Designing a nanobody against ribosomal protein L29

The surface covered by this nanobody was mainly one face of a helix near the C-terminus of 50S ribosomal protein L29 from Bdellovibrionota. Along it, isoleucine and leucine lay among lysines, histidines and an aspartate, mixing greasy patches with charged and polar groups.

Target sequence: MEDAKYLSKEDKAKMEALKKELEVLKAEHKDFAKNKGGLTPEQRETWRVNSQRTNQVHIEIKDLRHKNILEAGK

Starting nanobody (VHH) sequence: EVQLAESGGGLVEPGGSLRLSCAASGRTISTYYMGWGRQAPGKQRELVATISLNGRAYYVDSVKGRFTISRDNAKNTVYLQMNSLKPEDTAVYYCNADSVYSDSPEGGSWGQGTQVTVSS

The two are predicted to dock like this:
């Protein structure tokens, strides 16, 4: 159950953009994981950067959700 | 799986203070958003305070300025300092642990609860 209420149109747009980015990152991770034994050093570095961004996107989504759950009604 | 044990509840007069503690075990809380919810008789449980893994706190308006959530990752423990308590704060208070990676709508795991009663 996602929080459908947002404090502003900007918060709604930001959440939608983060979720779209997360979907792309998850798909890229799956592609890397399928072929992890055959990755070049450059591809392994790209996967590492992808993983770091994935973690950060999770944090941003969670921060925005807590902001909207707790502070909605102001 | 993370287990949560709340303590510190009790009976207090209006205007009084209580400090709740939540001891986590089974997992370190370092990658969890931690929180406190409460459930008054006949009502749904509601989050009242949460704290990010980086220490940023969020509060509902009804407790802002009176309640302070904090975390001590080294002790695997979360606290709720409750000041200027009012009768409407009477509820069972539950600790909440929500993994940053979880997409659970209920916000992860909940403890067993500790009763807070504010009565004149």
């Amino acid at each position: 159950m996602e929080d459908a209420k947002y404090l502003s149109k900007e918060d709604k747009a930001k959440m939608e953009a983060l979720k779209k980015e997360l979907e792309v990152l998850k798909a890229e991770h799956k592609d890397f994981a399928k072929n992890k034994g055959g990755l070049t050093p450059e591809q392994r570095e790209t996967w590492r950067v992808n993983s770091q961004r994935t973690n950060q996107v999770h944090i941003e989504i969670k921060d925005l959700r807590h902001k909207n759950i707790l502070e909605a009604g102001k | 799986e993370v287990q949560l044990a709340e303590s510190g509840g009790g009976l207090v007069e209006p205007g009084g203070s209580l400090r709740l503690s939540c001891a986590a075990s089974g997992r370190t809380i370092s990658t969890y958003y931690m929180g406190w919810g409460r459930q008054a008789p006949g009502k749904q449980r509601e989050l009242v305070a949460t704290i990010s893994l980086n220490g940023r706190a969020y509060y509902v308006d009804s407790v802002k300025g009176r309640f302070t959530i904090s975390r001590d990752n080294a002790k695997n423990t979360v606290y709720l300092q409750m000041n200027s308590l009012k009768p409407e704060d009477t509820a069972v208070y539950y600790c909440n642990a929500d993994s940053v990676y979880s997409d659970s709508p209920e916000g992860g795991s909940w403890g067993q609860g500790t009763q807070v009663t504010v009565s004149s």

All structures and binding effects here were predicted rather than measured, and they may be mistaken. Residues are numbered sequentially along each chain, not by an antibody scheme.

In the starting model, binder Y33 in CDR1 lay across the middle of the helix face. Binder T50 and Y58 in CDR2 covered the end around target L70, while CDR3 met target N55, H58, I59 and K62. Each round applied several substitutions to the template, meaning the best design so far, and was judged against it.

1. The first round changed Y to N at position 33, T to V at 50 and S to K at 102. The predicted result for binding was a large loss relative to the template. Binder Y33 had rested against target K62, D63 and H66, with hydrogen bonds to D63 and the I59 backbone. Binder T50 had hydrogen-bonded to target H66, and the S102 backbone to target K62. The variant could not be placed reliably, but losing both a ring and the threonine hydroxyl plausibly hurt. The starting design remained the template.

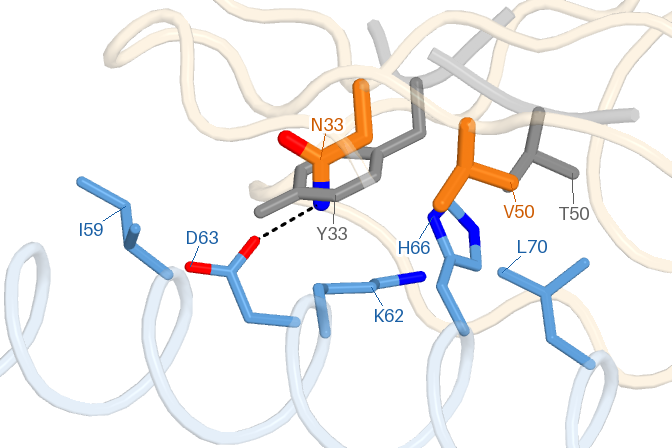
Y to N at 33 and T to V at 50 near target I59, K62, D63, H66 and L70, with old side chains gray, new ones orange and target residues blue. Here and below, any dashes link polar atoms that lie close in one sampled model; the description keeps to bonds found in a majority of the models.

2. Y to I at position 33 came with D to A at 98, in CDR3. Taken together, they appeared to disfavor predicted binding strongly. Binder D98 had formed a salt bridge with target K62, which alanine cannot make, and isoleucine lacks tyrosine's flat face. No dependable structure emerged to show which mattered more, and both were dropped.

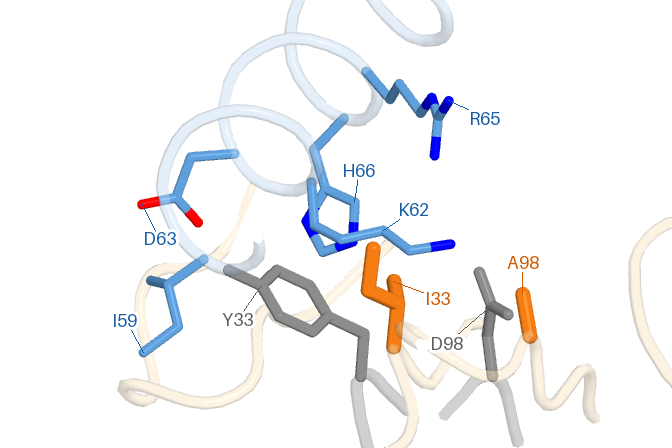
Y to I at 33 and D to A at 98, with target I59, K62, D63, R65 and H66.

3. With Y to D at position 58, D to Y at 98 and P to Y at 105, the modelled complex weakened greatly. Binder Y58 had leaned on target H66, K67 and L70, and binder P105, in CDR3, on target M1. The new contacts were uncertain, though removing a ring and the salt bridge together was a likely burden. The template stood.

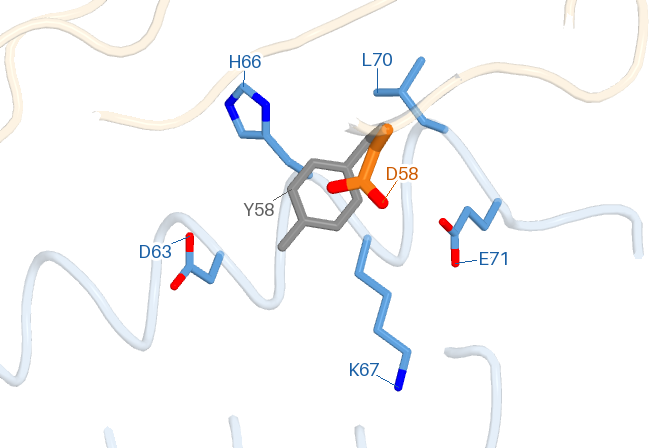
Y to D at 58, laid onto the template's pose beside target D63, H66, K67 and L70.

4. For Y to G at position 58 with P to Y at 105, affinity was estimated to be lower than the template's. Glycine left no side chain to cover target K67 and L70, although the variant's placement was unresolved. The loss was milder than in round 3, perhaps because binder D98 survived, but position 58 differed too. Neither substitution was kept.

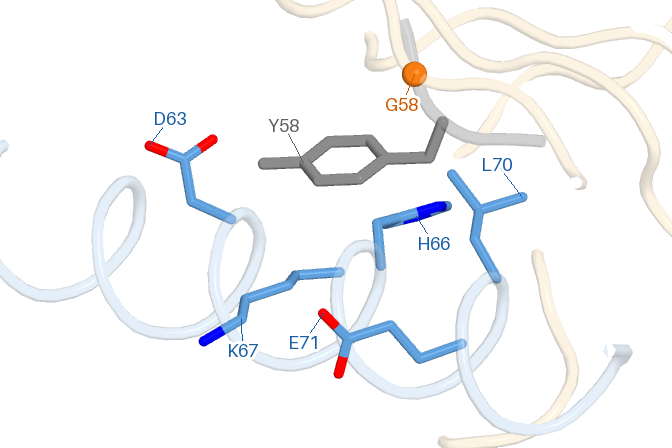
Y to G at 58, with target D63, H66, K67 and L70.

5. Substituting T to N at position 50 and Y to R at 58 compromised predicted affinity. Both original CDR2 residues had touched target H66 and L70, so the pair may have disturbed a shared patch. Without a trustworthy model of the complex, the cause could not be assigned to either, and the template was unchanged.

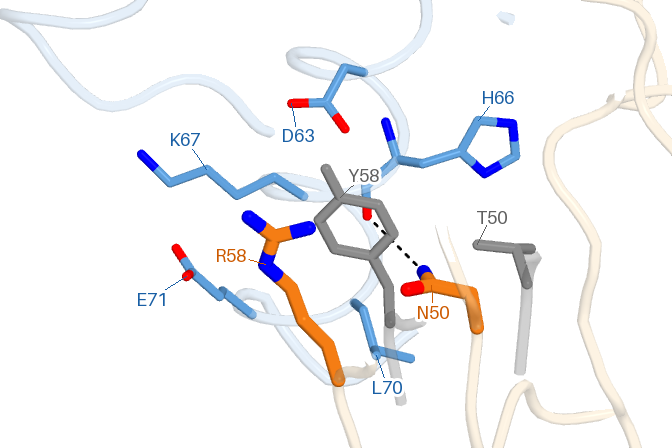
Y to R at 58 and T to N at 50 near target D63, H66, K67 and L70.

6. Binding was next computed for Y to P at position 58 with Y to W at 59, and the result was a large loss. Binder Y59 had only grazed target L70 and E71. Proline removed the better-engaged ring and, lacking a backbone NH, may have distorted the strand. The new arrangement was unclear, and the variant was discarded.

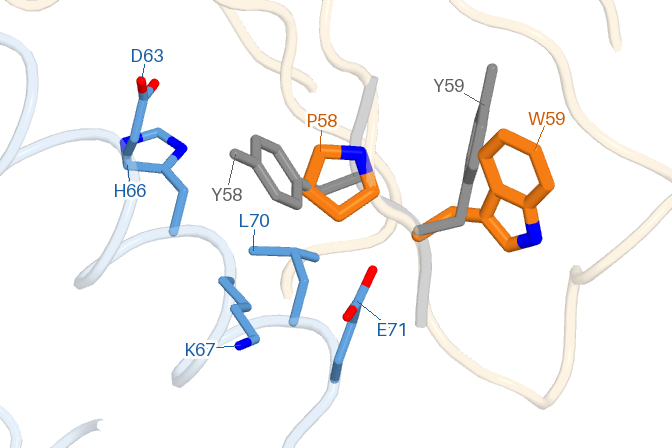
Y to P at 58 and Y to W at 59, overlaid on the template's pose near target H66, K67, L70 and E71.

7. As a pair, Y to F at position 58 and D to W at 98 were predicted to disfavor binding heavily. The first removed only a hydroxyl, whereas the second put a bulky neutral ring where an acid had paired with target K62. Chemistry made the second the likelier cause, but no reliable geometry supported that inference. Neither went forward.

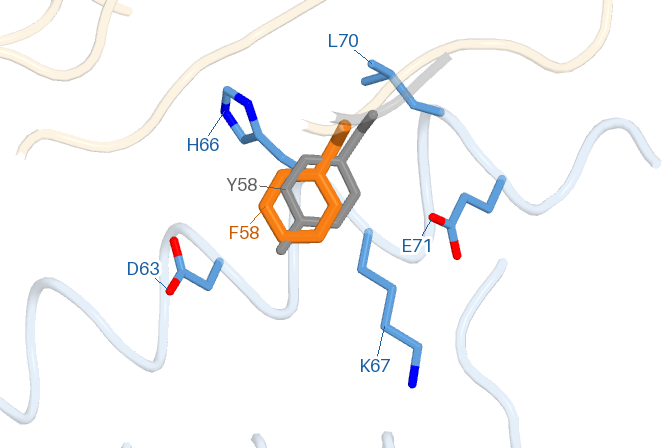
Y to F at 58 beside target D63, H66, K67 and L70.

8. Following Y to L at position 33 and Y to H at 58, the modelled complex weakened. Both tyrosines had lain against the helix, each touching target H66, and their smaller replacements probably covered less of it. How the variant sat remained uncertain, and the template held.

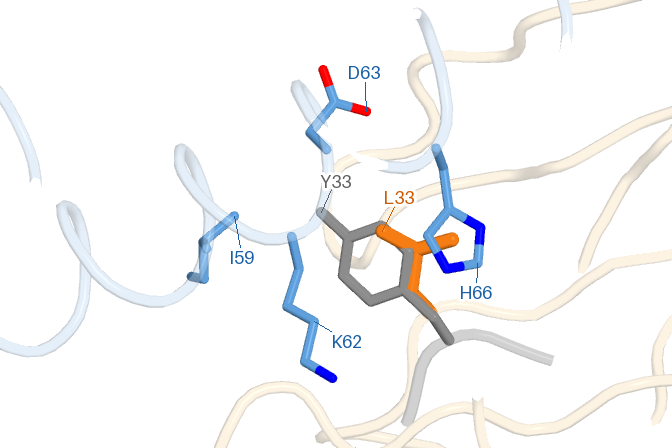
Y to L at 33 among target I59, K62, D63 and H66.

9. This round combined R to G at position 56, Y to F at 58 and D to S at 98. Estimated affinity fell below the template's. Binder position 56, in CDR2, made no lasting contact before or after. Binder F58 kept target K67 and touched D63 in place of H66 and L70, while S98 exchanged the salt bridge with target K62 for a hydrogen bond. Elsewhere, binder L53 reached target I59, P105 reached target I69, and Y101 hydrogen-bonded to target N55. The lost charge pair may have outweighed these additions, and the variant was set aside.

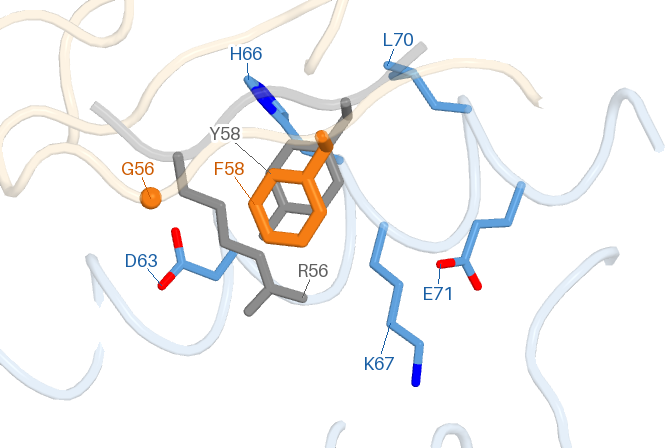
Y to F at 58 and R to G at 56, with target D63, H66, K67 and L70.

10. S to R at position 52 and D to Q at 98 severely compromised predicted affinity. Binder S52, in CDR2, had just brushed target D63. An arginine there might have paired with that acid or crowded the site, and the modelling did not settle its position. Glutamine offered target K62 no opposite charge. The template stayed.

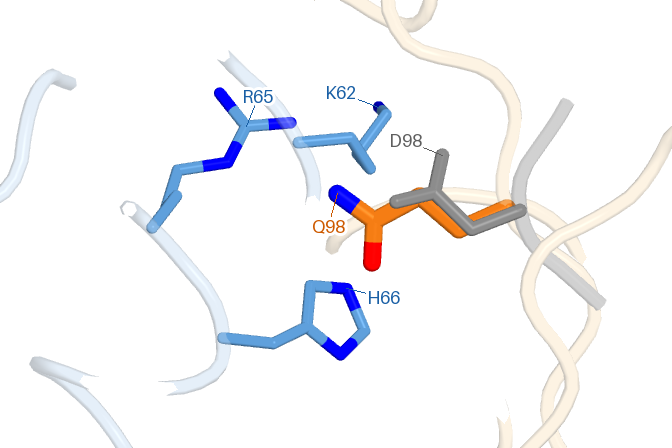
D to Q at 98, laid onto the template's pose near target K62, R65 and H66.

11. For Y to L at position 33 with Y to E at 101, the computed result was a large loss of binding. Binder Y101 had rested on target N55 and H58, so aromatic contacts at two places along the helix were given up at once. That probably explained the result, though no credible bound structure was obtained. Both substitutions were dropped.

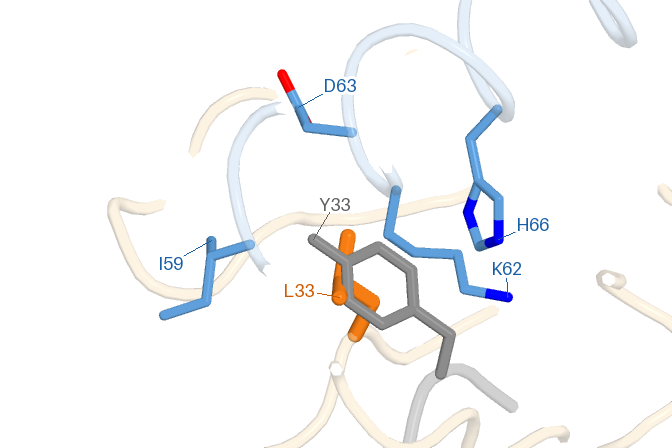
Y to L at 33, with target I59, K62, D63 and H66.

12. Taken together, S to M at position 99 and D to G at 103 appeared to disfavor modelled binding sharply. Binder S99 had bonded to target K62 through its backbone, and D103 had no persistent partner. These contacts did not explain the loss, and the variant's own could not be established. The starting design was still the template.

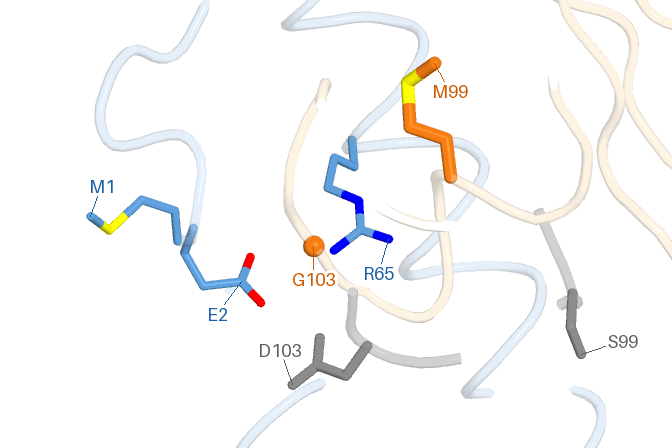
D to G at 103 and S to M at 99, overlaid on the template's pose with target M1, E2 and R65.

13. With Y to F at position 33 and Y to R at 58, the modelled complex strengthened. Binder F33 gave up tyrosine's hydrogen bonds but lay against target I59, K62, D63 and H66. Binder R58 left target H66 and L70, kept K67 and formed a salt bridge with D63. Binder L53 gained contact with target I59 and V60 with target G73, while D98 replaced T50 as a hydrogen-bond partner of target H66. The same arginine had been part of a loss in round 5, so context seemed to matter: removing the hydroxyl at 33 may have freed target D63 for it, or N50 may have been the earlier problem. This variant became the template.

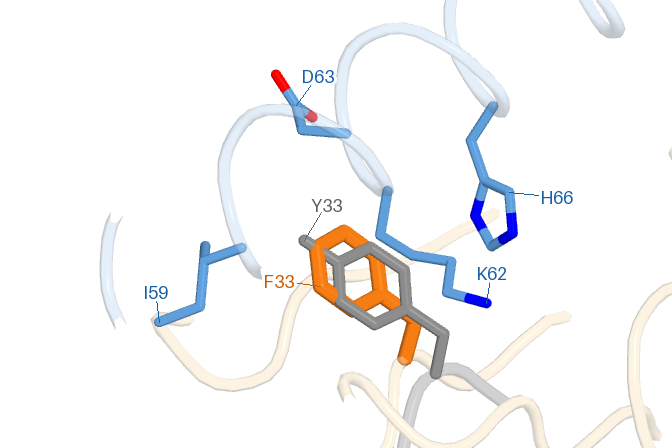
Y to F at 33 among target I59, K62, D63 and H66.

14. Next came F to W at position 33, R to M at 56 and R to S at 58. Affinity was estimated to be far lower than the template's. In that template, binder R56 and R58 both formed salt bridges with target D63, and neither replacement carried a charge. Tryptophan may also have been too large, but the variant's fit was undetermined. None was retained.

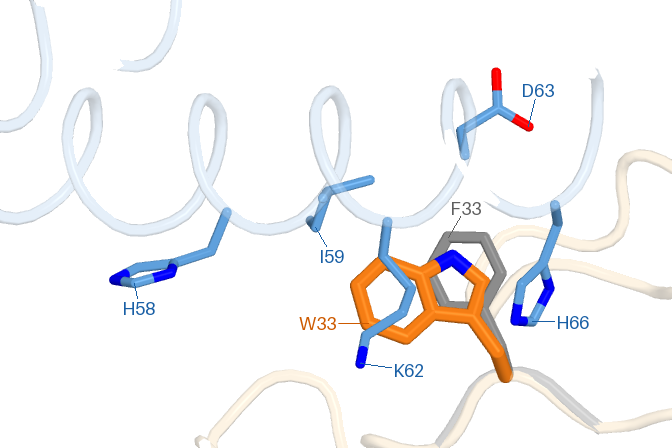
F to W at 33, laid onto the template's pose beside target H58, I59, K62, D63 and H66.

15. Y to L at position 59 and S to L at 102 reduced predicted affinity. Binder position 59 only skimmed target L70 either way, while L102 lost the backbone hydrogen bond to target K62. Also gone were the contacts of binder T50 with target L70 and V60 with target G73, and a hydrogen bond from binder Y101 to target N55. Such scattered losses suggested a shift in how the nanobody sat. The template was kept.

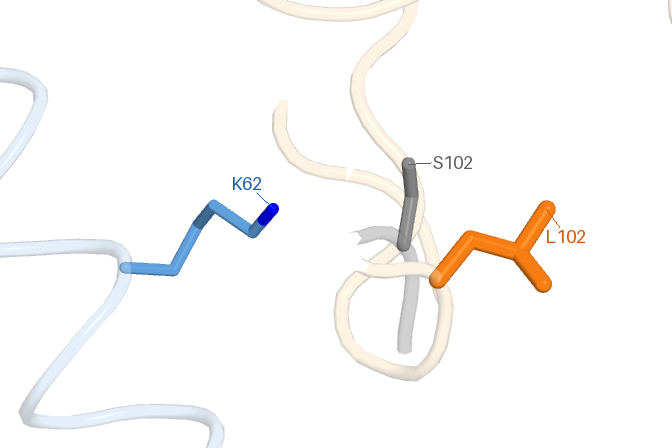
S to L at 102 beside target K62.

16. Binding was examined for R to H at position 58, Y to S at 59 and D to I at 98, and the prediction was a large loss. Histidine, shorter and mostly neutral, was probably a poor substitute opposite target D63. Isoleucine could reproduce neither of binder D98's polar links, to target K62 and H66. No convincing bound arrangement was found, and the template stood.

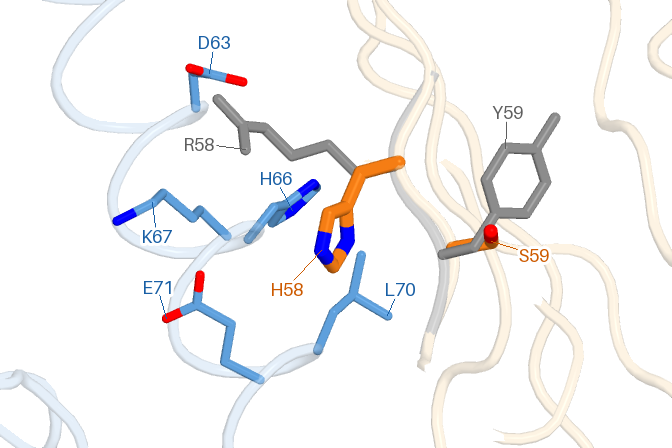
R to H at 58 and Y to S at 59, overlaid on the template's pose near target D63, K67, L70 and E71.

17. As a set, F to Y at position 33, D to G at 98 and S to T at 102 were predicted to disfavor binding strongly. All three template residues had touched target K62. Glycine removed the acid facing it, and the restored hydroxyl may have competed with the binder's arginines for target D63. Both ideas remained conjecture without a reliable structure, and the set was discarded.

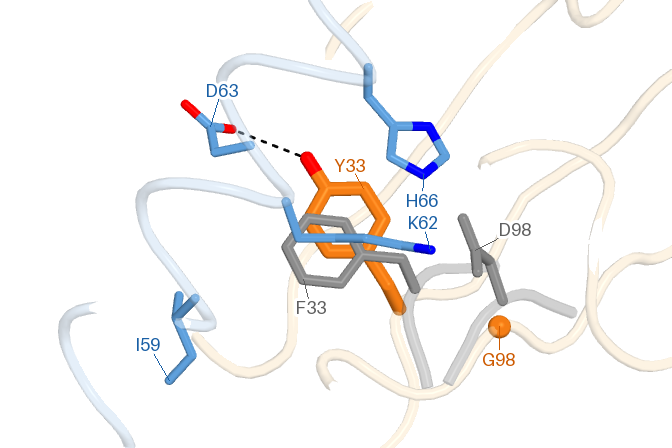
F to Y at 33 and D to G at 98, with target I59, K62, D63 and H66.

18. After S to Y at position 99, V to T at 100 and E to F at 106, all in CDR3, the modelled complex strengthened. Binder Y99 kept the backbone bond to target K62, and T100 held target I59 but no longer H58. Where E106 had made no stable contact, F106 settled against target H66 and I69. Binder D103 also gained a salt bridge with target K26. In exchange, binder V60 left target L70, and hydrogen bonds from Y101 to target N55 and S102 to target K62 disappeared. The added nonpolar cover was a plausible contributor, though no substitution was tested alone. All three entered the template.

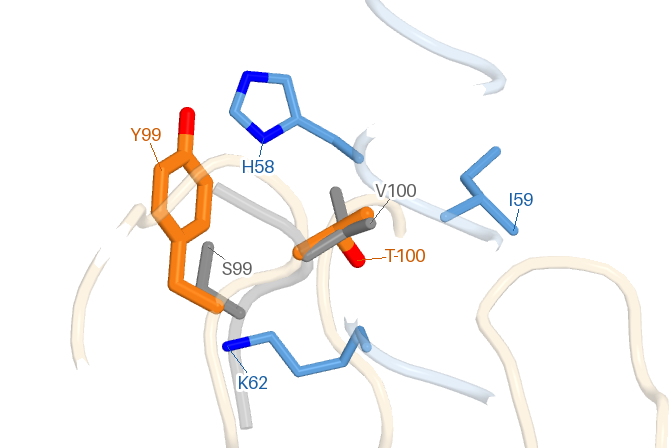
V to T at 100 and S to Y at 99 near target H58, I59 and K62.

19. For D to E at position 98, Y to L at 101 and S to W at 104, estimated affinity was far below the template's. Binder E98 kept the hydrogen bond to target H66 but lost the K62 salt bridge, suggesting that length mattered as well as charge. Binder L101 still touched target N55 and H58, whereas W104 lost serine's backbone bond to target R65. Binder L47 and F106 both came away from target I69. The variant was not adopted.

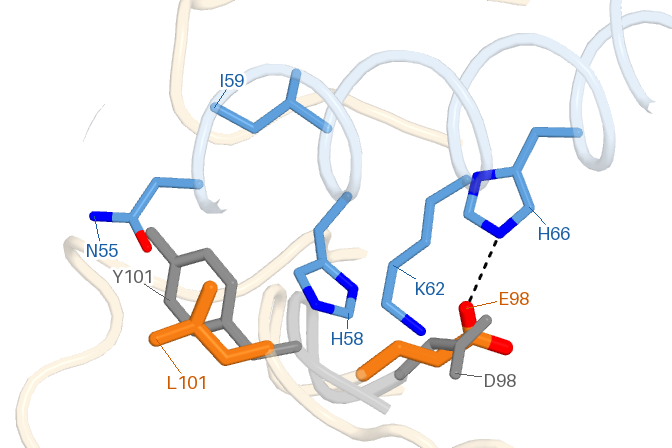
D to E at 98 and Y to L at 101, with target N55, H58, I59, K62 and H66.

The best design was that of round 18, predicted to bind far better than the start, with moderate confidence in its modelled interface. It carried Y to F at position 33, Y to R at 58, S to Y at 99, V to T at 100 and E to F at 106.

Final sequence: EVQLAESGGGLVEPGGSLRLSCAASGRTISTYFMGWGRQAPGKQRELVATISLNGRARYVDSVKGRFTISRDNAKNTVYLQMNSLKPEDTAVYYCNADYTYSDSPFGGSWGQGTQVTVSS

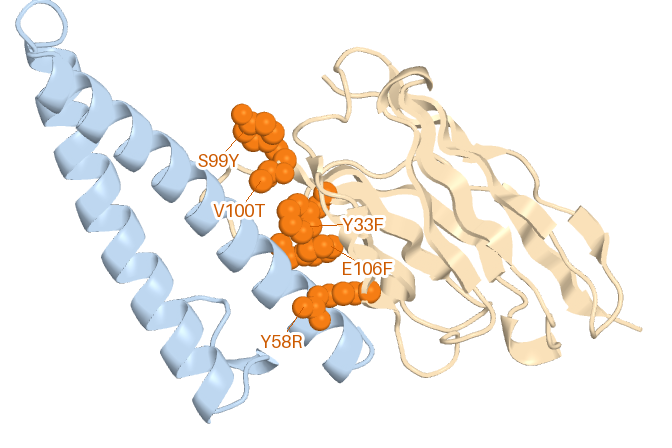
The whole final complex, with the target pale blue, the binder pale orange and side chains that differ from the start as orange spheres.

Because every round changed several residues, the lessons for single positions were inferences. At the center, the predictions favored phenylalanine at binder position 33, spanning target I59, K62, D63 and H66, flanked by matched charges: aspartate at 98 for target K62, and arginines at 56 and 58 for target D63. Around that core they favored nonpolar cover, with binder F106 and framework L47 on target I69, and L53 and T100 on target I59. Binder Y101 against target N55 and H58, and the acid at 103 opposite target K26, extended the site.

The predictions disfavored every variant that replaced binder D98, even with glutamate, and every one that put a nonaromatic residue or tryptophan at 33. Variants with a small, acidic or proline residue at 58 also fared poorly. Overall, they favored a compact ring on the middle of the helix, opposite charges of suitable reach beside it, and hydrophobic side chains over the target's isoleucines.